Scientist: The target is a transmembrane protein from Pseudomonadota, and the binder is a 70-residue minibinder.

Target sequence: MSHPVFLESPPWPRMPEGRKGELKTYFSAGGPSLEANAHIPLFWRALFAADDIHFAYVIDDLDPDDAALEREAFPENAAQAEKDAKYPYLVTTKALALTRTTRRRDHLIELVGERFRPIYDAFVDYIATAYGPFILVRTSGLPDVTDATEWLVTELEQITALDHGTRVHADLSDEIENLKRAADTDTVWRTTGMGAPRAEVNPWPSQSLVDAFPACAPRAPRAPRAPRTPRNRYAAATSPDSQHPAEAHRSRVSNRLDKVLEWVAILVFAGTFVGTWAATRSIWQSILATAIATAAMAWLLVRVRRLE

Starting binder: SPEAKLRRMLRRYAALAESFLAYAREMEKEIKGGAGDDPEFMADFHFNATEYFYDLYRTLARIRAHLADN

Modelled complex:
Amino acid sequence: MSHPVFLESPPWPRMPEGRKGELKTYFSAGGPSLEANAHIPLFWRALFAADDIHFAYVIDDLDPDDAALEREAFPENAAQAEKDAKYPYLVTTKALALTRTTRRRDHLIELVGERFRPIYDAFVDYIATAYGPFILVRTSGLPDVTDATEWLVTELEQITALDHGTRVHADLSDEIENLKRAADTDTVWRTTGMGAPRAEVNPWPSQSLVDAFPACAPRAPRAPRAPRTPRNRYAAATSPDSQHPAEAHRSRVSNRLDKVLEWVAILVFAGTFVGTWAATRSIWQSILATAIATAAMAWLLVRVRRLE
Amino acid sequence: SPEAKLRRMLRRYAALAESFLAYAREMEKEIKGGAGDDPEFMADFHFNATEYFYDLYRTLARIRAHLADN
Repeated sequence: MSHPVFLESPPWPRMPEGRKGELKTYFSAGGPSLEANAHIPLFWRALFAADDIHFAYVIDDLDPDDAALEREAFPENAAQAEKDAKYPYLVTTKALALTRTTRRRDHLIELVGERFRPIYDAFVDYIATAYGPFILVRTSGLPDVTDATEWLVTELEQITALDHGTRVHADLSDEIENLKRAADTDTVWRTTGMGAPRAEVNPWPSQSLVDAFPACAPRAPRAPRAPRTPRNRYAAATSPDSQHPAEAHRSRVSNRLDKVLEWVAILVFAGTFVGTWAATRSIWQSILATAIATAAMAWLLVRVRRLE
Repeated sequence: SPEAKLRRMLRRYAALAESFLAYAREMEKEIKGGAGDDPEFMADFHFNATEYFYDLYRTLARIRAHLADN
């Protein structure tokens, strides 16, 4: 399962809080967004310090007006959501981020090697010219971290140590060695993530970077991720280390049946969609067939749960 | 509060469905433009669609169970 993280240019120095229209404004603002999978790229980390870690709530609804009404009508639900549905993210000002990148530049390039210097400088220039006054990392998609907060603190402390000349932590040293061995086609993507495919405004990698390093040229377009709010970790990931113990304990018996049905449902949906596409080459026939399968599976789940 | 919970679940289902259909319309443009012949593009699209259908399935199942309980 893919777990994207994003370097975003938000209209505010925070994740949405559920006020009317806020989610729509945040996700439709049209600013630049870089994407990485399941980790925060090294050069993104150069923008931040540990004090930039903030917390947001997972909003179950896609419409924040309904979430605000729910909190007002059912204060006990809001308190429970606060306990169970926080996630860390990063936010800072562009001014502070650029100051940090200047301070950290020579040490980072000494560590990763000279071939990364033009990549770092192009990335910093991209931040300076394409991003607004706030820079945010949306991190709710980090799948293999048992505690995303602890992971973020550790990663930011390691990068902050460059400001003080402190010895490089072993985990950062291992990452740096892997970067030194990376193929030229992977250097940009591993350190800075990827921009939106077919971006006409503010593409990344920038044209000047592609001209200097043709191997980093964008590959064939990839299907973009739908713009979505961070999901509840329990709904999106099933790692035992990622679950809250109290919720896992209270739902243990139900969760074993739910896990089996979850895998069956995923296989049915993927199989129906892919199979119908292969047979018809019609996206809408694939959607229709899978929607029918979804309804049938939802009906069957309820009947199975009731018979037990 | 049971009516409020049902209304919230129905709104979530509708919002997810609308979001998916908007995404599917954009992907149809890419597929008709030639991306439909790229196996990596199609694999990513199928994965994203499966995630949407799983969320829709869970929401619909919760609605069904709520109606049966109340």

Where does the binder sit?

Colleague: Its two helices lie against largely hydrophobic helices near the target's C-terminus, beside an arginine-rich stretch. All structures and outcomes here are computed predictions, not laboratory measurements.

Scientist: What does R64L do in the binder's second helix?

Colleague: The calculation strongly favors it. Arginine lies against target W299 and V302, while leucine keeps W299 and trades V302 for A298. An uncharged, greasy side chain probably suits this nonpolar patch better. This mutant becomes the parent sequence, the basis for further mutations and comparisons.

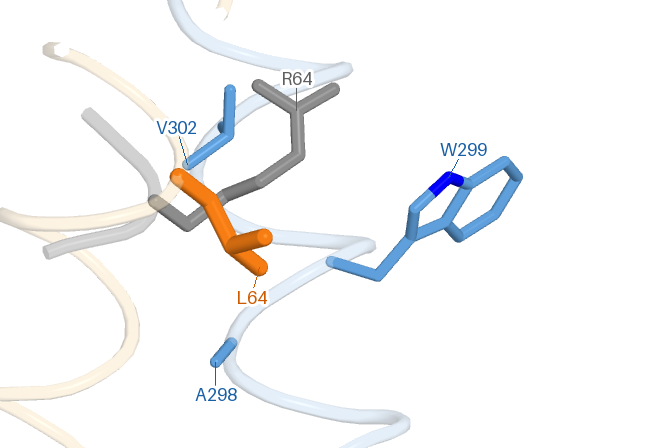
R64L, with the old side chain gray, the new one orange, and target A298, W299 and V302 blue. The close-ups each come from a single predicted structure, whose polar contacts are dashed; the text goes by what most predictions agree on, which may be fewer bonds.

Scientist: What about E28D, M42L and L56I?

Colleague: That mutant is disfavored, so the parent sequence stays. In the first helix, binder E28 packs against target W284 and hydrogen-bonds to it; the shorter aspartate retains only target I283. Binder L21 also leaves W284, while positions 42 and 56 keep their partners. Losing hold of the tryptophan may be the cost, though no mutation is isolated.

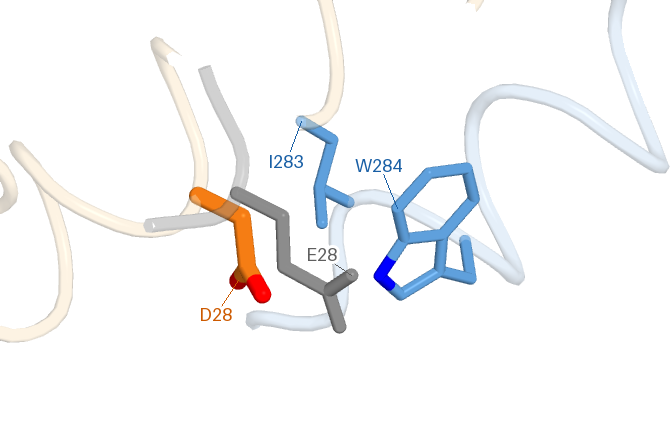
E28D beside target I283 and W284.

Scientist: And F41H, F53M and R58M?

Colleague: The calculation disfavors them. Binder F53 nestles among target F269, F273, I287, T290 and A291; methionine loses F273 and A291 and gains T294. Binder H41 adds hydrogen bonds to the target's loop backbone, and position 58 has little contact to lose. The new bonds may not make up for the missing ring at 53.

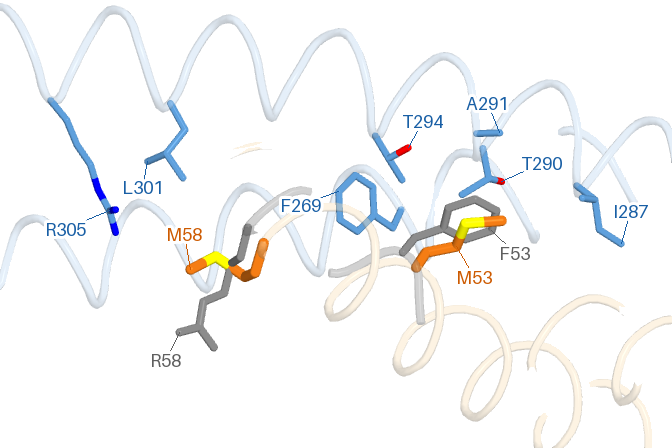
F53M and R58M with target F269, I287, T290, A291, T294, L301 and R305.

Scientist: How does F53Y fare alone?

Colleague: It is strongly disfavored. The ring still meets target F269, F273 and T290, but exchanges I287 and A291 for T294. Tyrosine adds only a hydroxyl, so this mostly nonpolar pocket seems to accommodate a longer, polar tip poorly.

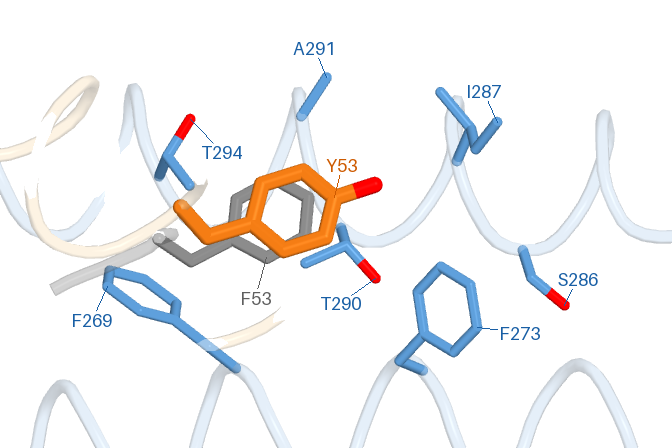
F53Y among target F269, F273, I287, T290, A291 and T294.

Scientist: What happens with A61V?

Colleague: The calculation is indifferent, and the mutation is not kept. Valine retains alanine's contact with target A298 and reaches L301, but binder Y57 loses L301. The gain and loss may cancel.

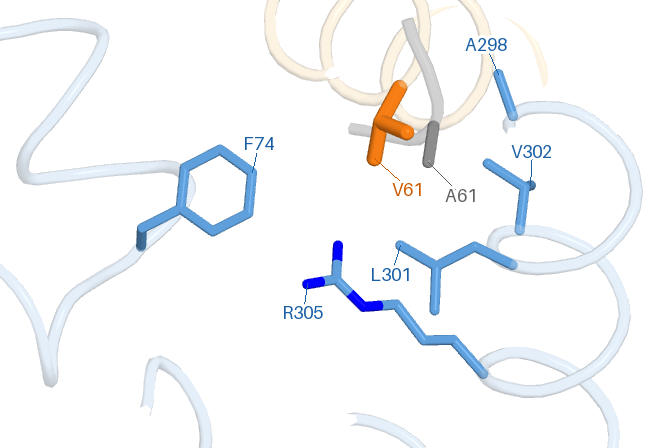
A61V near target A298, L301 and V302.

Scientist: And D44E, H46F and A61V together?

Colleague: This mutant is favored and becomes the parent sequence. Binder D44 touches target A223, whereas the longer glutamate forms a salt bridge with R222. Phenylalanine at 46 meets the same target F273, V274 and W277 as histidine, plausibly matching their hydrophobicity better. Valine again reaches target L301, and the binder shifts. Since A61V alone is neutral, the other mutations probably matter, but their shares are unknown.

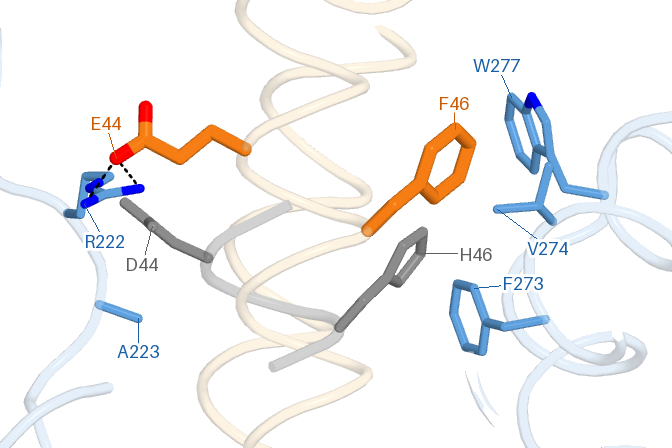
H46F and D44E with target R222, A223, F273, V274 and W277.

Scientist: What comes of K5E, F46H and A49I?

Colleague: They are disfavored. Binder position 5 stays off the interface, and 46 and 49 keep their partners, but binder F53 loses target F273 as the pose moves. Restoring a polar ring, or crowding F273 with isoleucine, could be responsible.

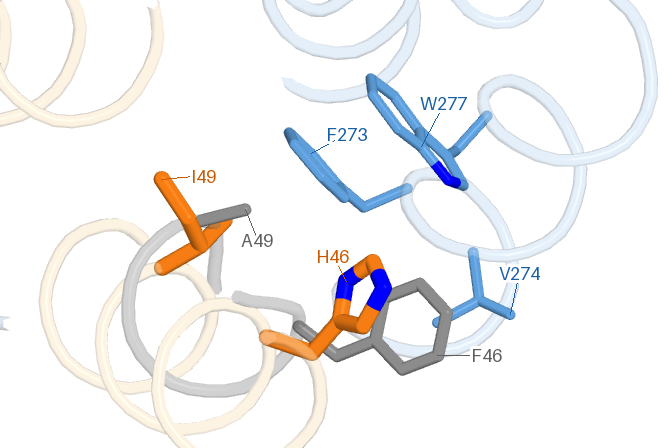
F46H and A49I against target F273, V274 and W277.

Scientist: How about S1D, L60P and V61T?

Colleague: The calculation strongly disfavors this mutant. In the parent sequence, L60 and V61 cover target A295, A298 and L301. The mutant cannot be placed reliably, so its contacts are unknown. Proline may break the second helix, and threonine adds polarity to a greasy face, but neither effect is isolated.

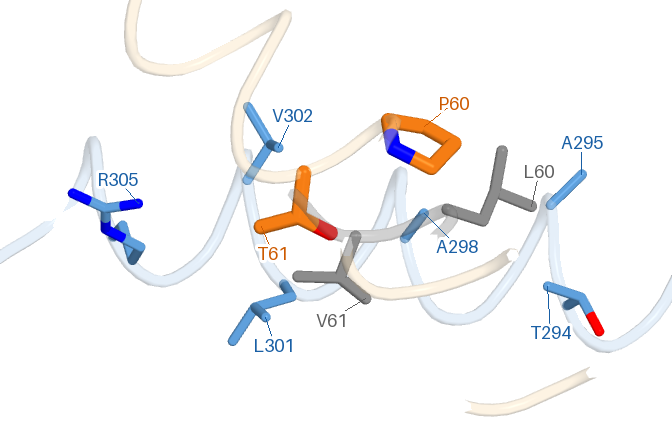
V61T and L60P with target A295, A298, L301 and V302.

Scientist: What do R11I, E44L and Y57A give?

Colleague: A strongly disfavored mutant. Binder Y57 spans target A265, F269, M297 and A298, while alanine reaches only F269. Leucine at 44 gives up the salt bridge to target R222 and rests on A223 and P224. Position 11 has no lasting contact either way, so lost packing and charge pairing are the likelier causes.

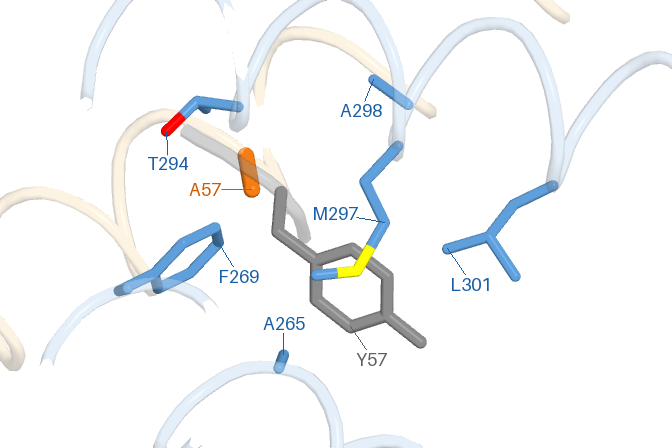
Y57A with target A265, F269, M297 and A298.

Scientist: And S1A, F45A and F53M?

Colleague: They too are strongly disfavored. Binder F45 rests on target F273 and I283, which alanine cannot reach, and methionine at 53 loses target F273 and I287. Binder position 1 remains free. Removing both rings probably leaves F273 poorly covered.

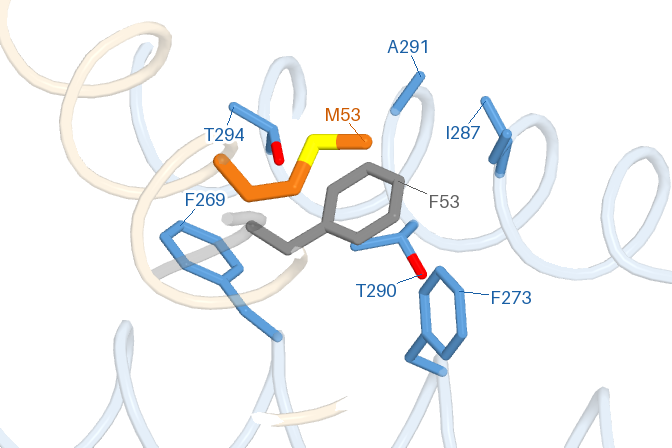
F53M amid target F269, F273, I287, T290 and A291.

Scientist: What is the effect of Y13F?

Colleague: It is neither favored nor disfavored, and the parent sequence stays. The pose shifts, but neither ring at this first-helix position steadily touches the target, which may explain why the hydroxyl is dispensable.

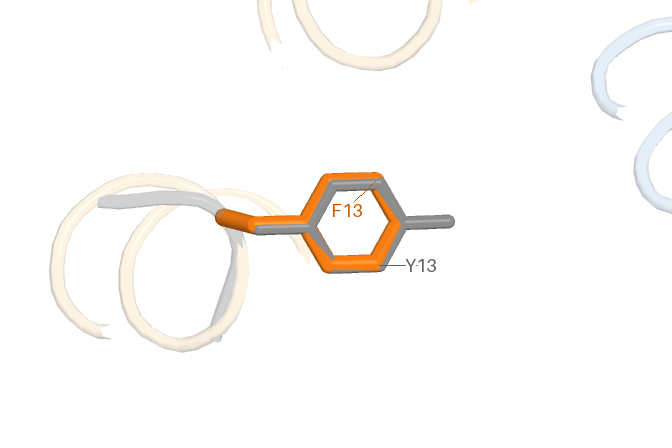
Y13F, with the old binder laid onto the new pose and no target residue near enough to draw.

Scientist: And the charge reversal E51K?

Colleague: The calculation has no clear preference, so glutamate stays. It only grazes target M1, S2 and R228, and lysine finds no lasting partner, suggesting a peripheral position. Elsewhere, binder E44 loses its salt bridge while binder Y54 gains a hydrogen bond to target E262, perhaps in compensation.

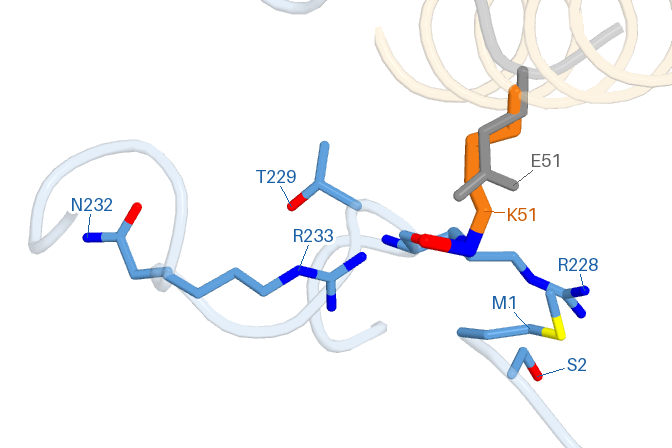
E51K near target M1, S2 and R228.

Scientist: What about M27F, F45Y and L64E?

Colleague: That combination is strongly disfavored. Binder F27 settles on target I283, which methionine only brushes, and Y45 keeps phenylalanine's partners. Glutamate at 64, however, leaves target A298 and W299 for V302. That fits a preference for a nonpolar residue there, although the hydroxyl at 45 could also hurt.

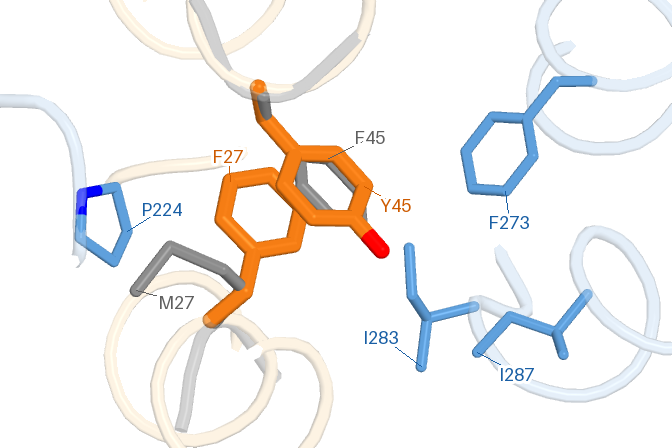
F45Y and M27F with target P224, F273, I283 and I287, the old binder laid onto the new pose.

Scientist: How do Y23P, E26D and Y54W fare?

Colleague: The calculation strongly disfavors them. Tryptophan at 54 keeps target E262 and I266 but loses F269, and the shorter acid at 26 loses target A223. Proline at 23 gains contact with target P227 yet may distort the binder's first helix. Any of these could contribute.

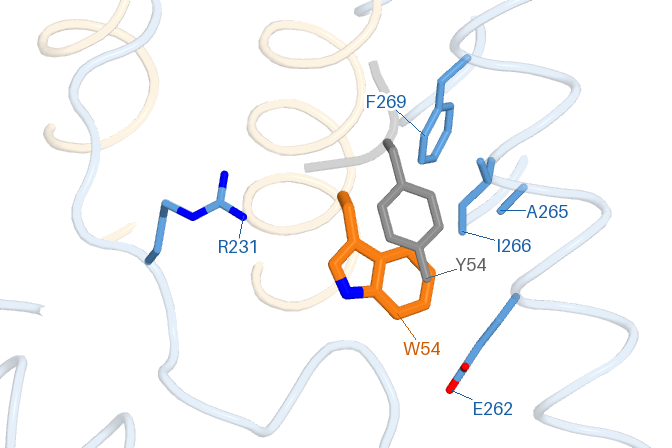
Y54W beside target E262, I266 and F269.

Scientist: And F47I, F53Y and V61M?

Colleague: This mutant is strongly disfavored, like F53Y alone. Tyrosine now hydrogen-bonds to the backbone of target I287, but lacks phenylalanine's packing against I287 and A291. Methionine at 61 swaps target L301 for V302, and position 47 stays out of contact. The hydrogen bond apparently cannot rescue the combination.

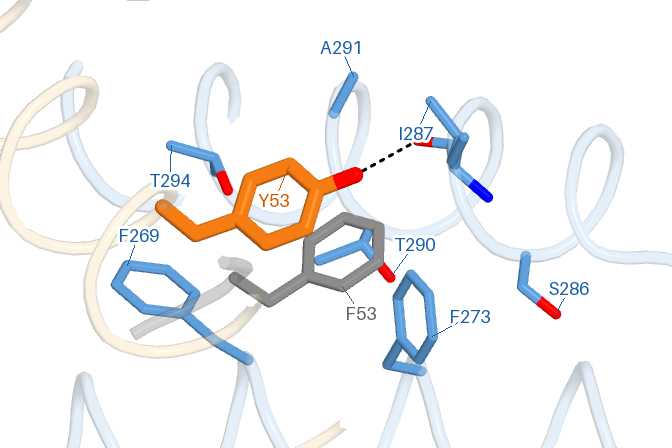
F53Y with target F269, F273, I287, T290 and A291.

Scientist: What happens with E28S, M42I and V61M?

Colleague: They are strongly disfavored by the calculation. In the parent sequence, E28 holds target I283 and W284, M42 lies on W277, and V61 meets A298 and L301. The mutant has no trustworthy placement, so contacts cannot show which mutation is responsible.

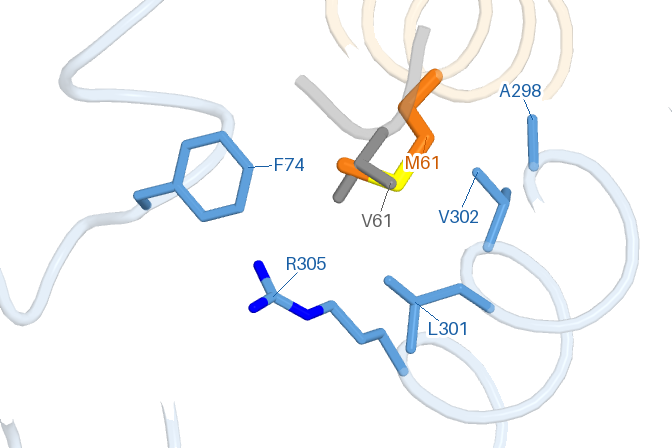
V61M near target A298, L301 and V302.

Scientist: Which design comes out best overall?

Colleague: The one carrying D44E, H46F, A61V and R64L. It is strongly favored over the start, and its interface is confidently predicted.

Final binder: SPEAKLRRMLRRYAALAESFLAYAREMEKEIKGGAGDDPEFMAEFFFNATEYFYDLYRTLVRILAHLADN

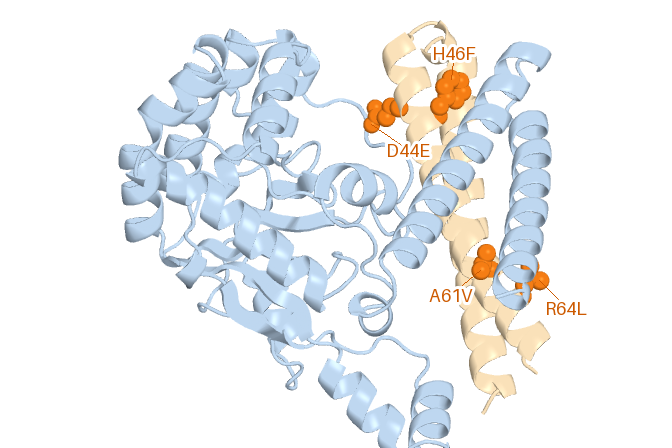
The whole final complex, with the target pale blue, the binder pale orange, and side chains that differ from the start as orange spheres.

Scientist: So what does this target want from a binder?

Colleague: The predictions favor a long hydrophobic face on the binder's second helix. The clearest preferences, each from a single mutation, are phenylalanine over tyrosine at 53, beside target F269, F273 and I287, and leucine over arginine at 64, against target A298 and W299.

Combined mutations give less direct support for aromatic binder residues F45, F46, Y54 and Y57, with aliphatic L60 and a small nonpolar residue at 61. At the edges, the favored design uses glutamate's reach: binder E28 hydrogen-bonds to target W284, and binder E44 pairs with target R222, although that bridge can be lost without a clear penalty. Binder positions 13 and 51 tolerate the mutations tried.

The predictions argue against a hydroxyl at 53 and, less directly, against methionine there, charge at 64, trimming interface rings to alanine, shortening E28, or putting proline inside either helix.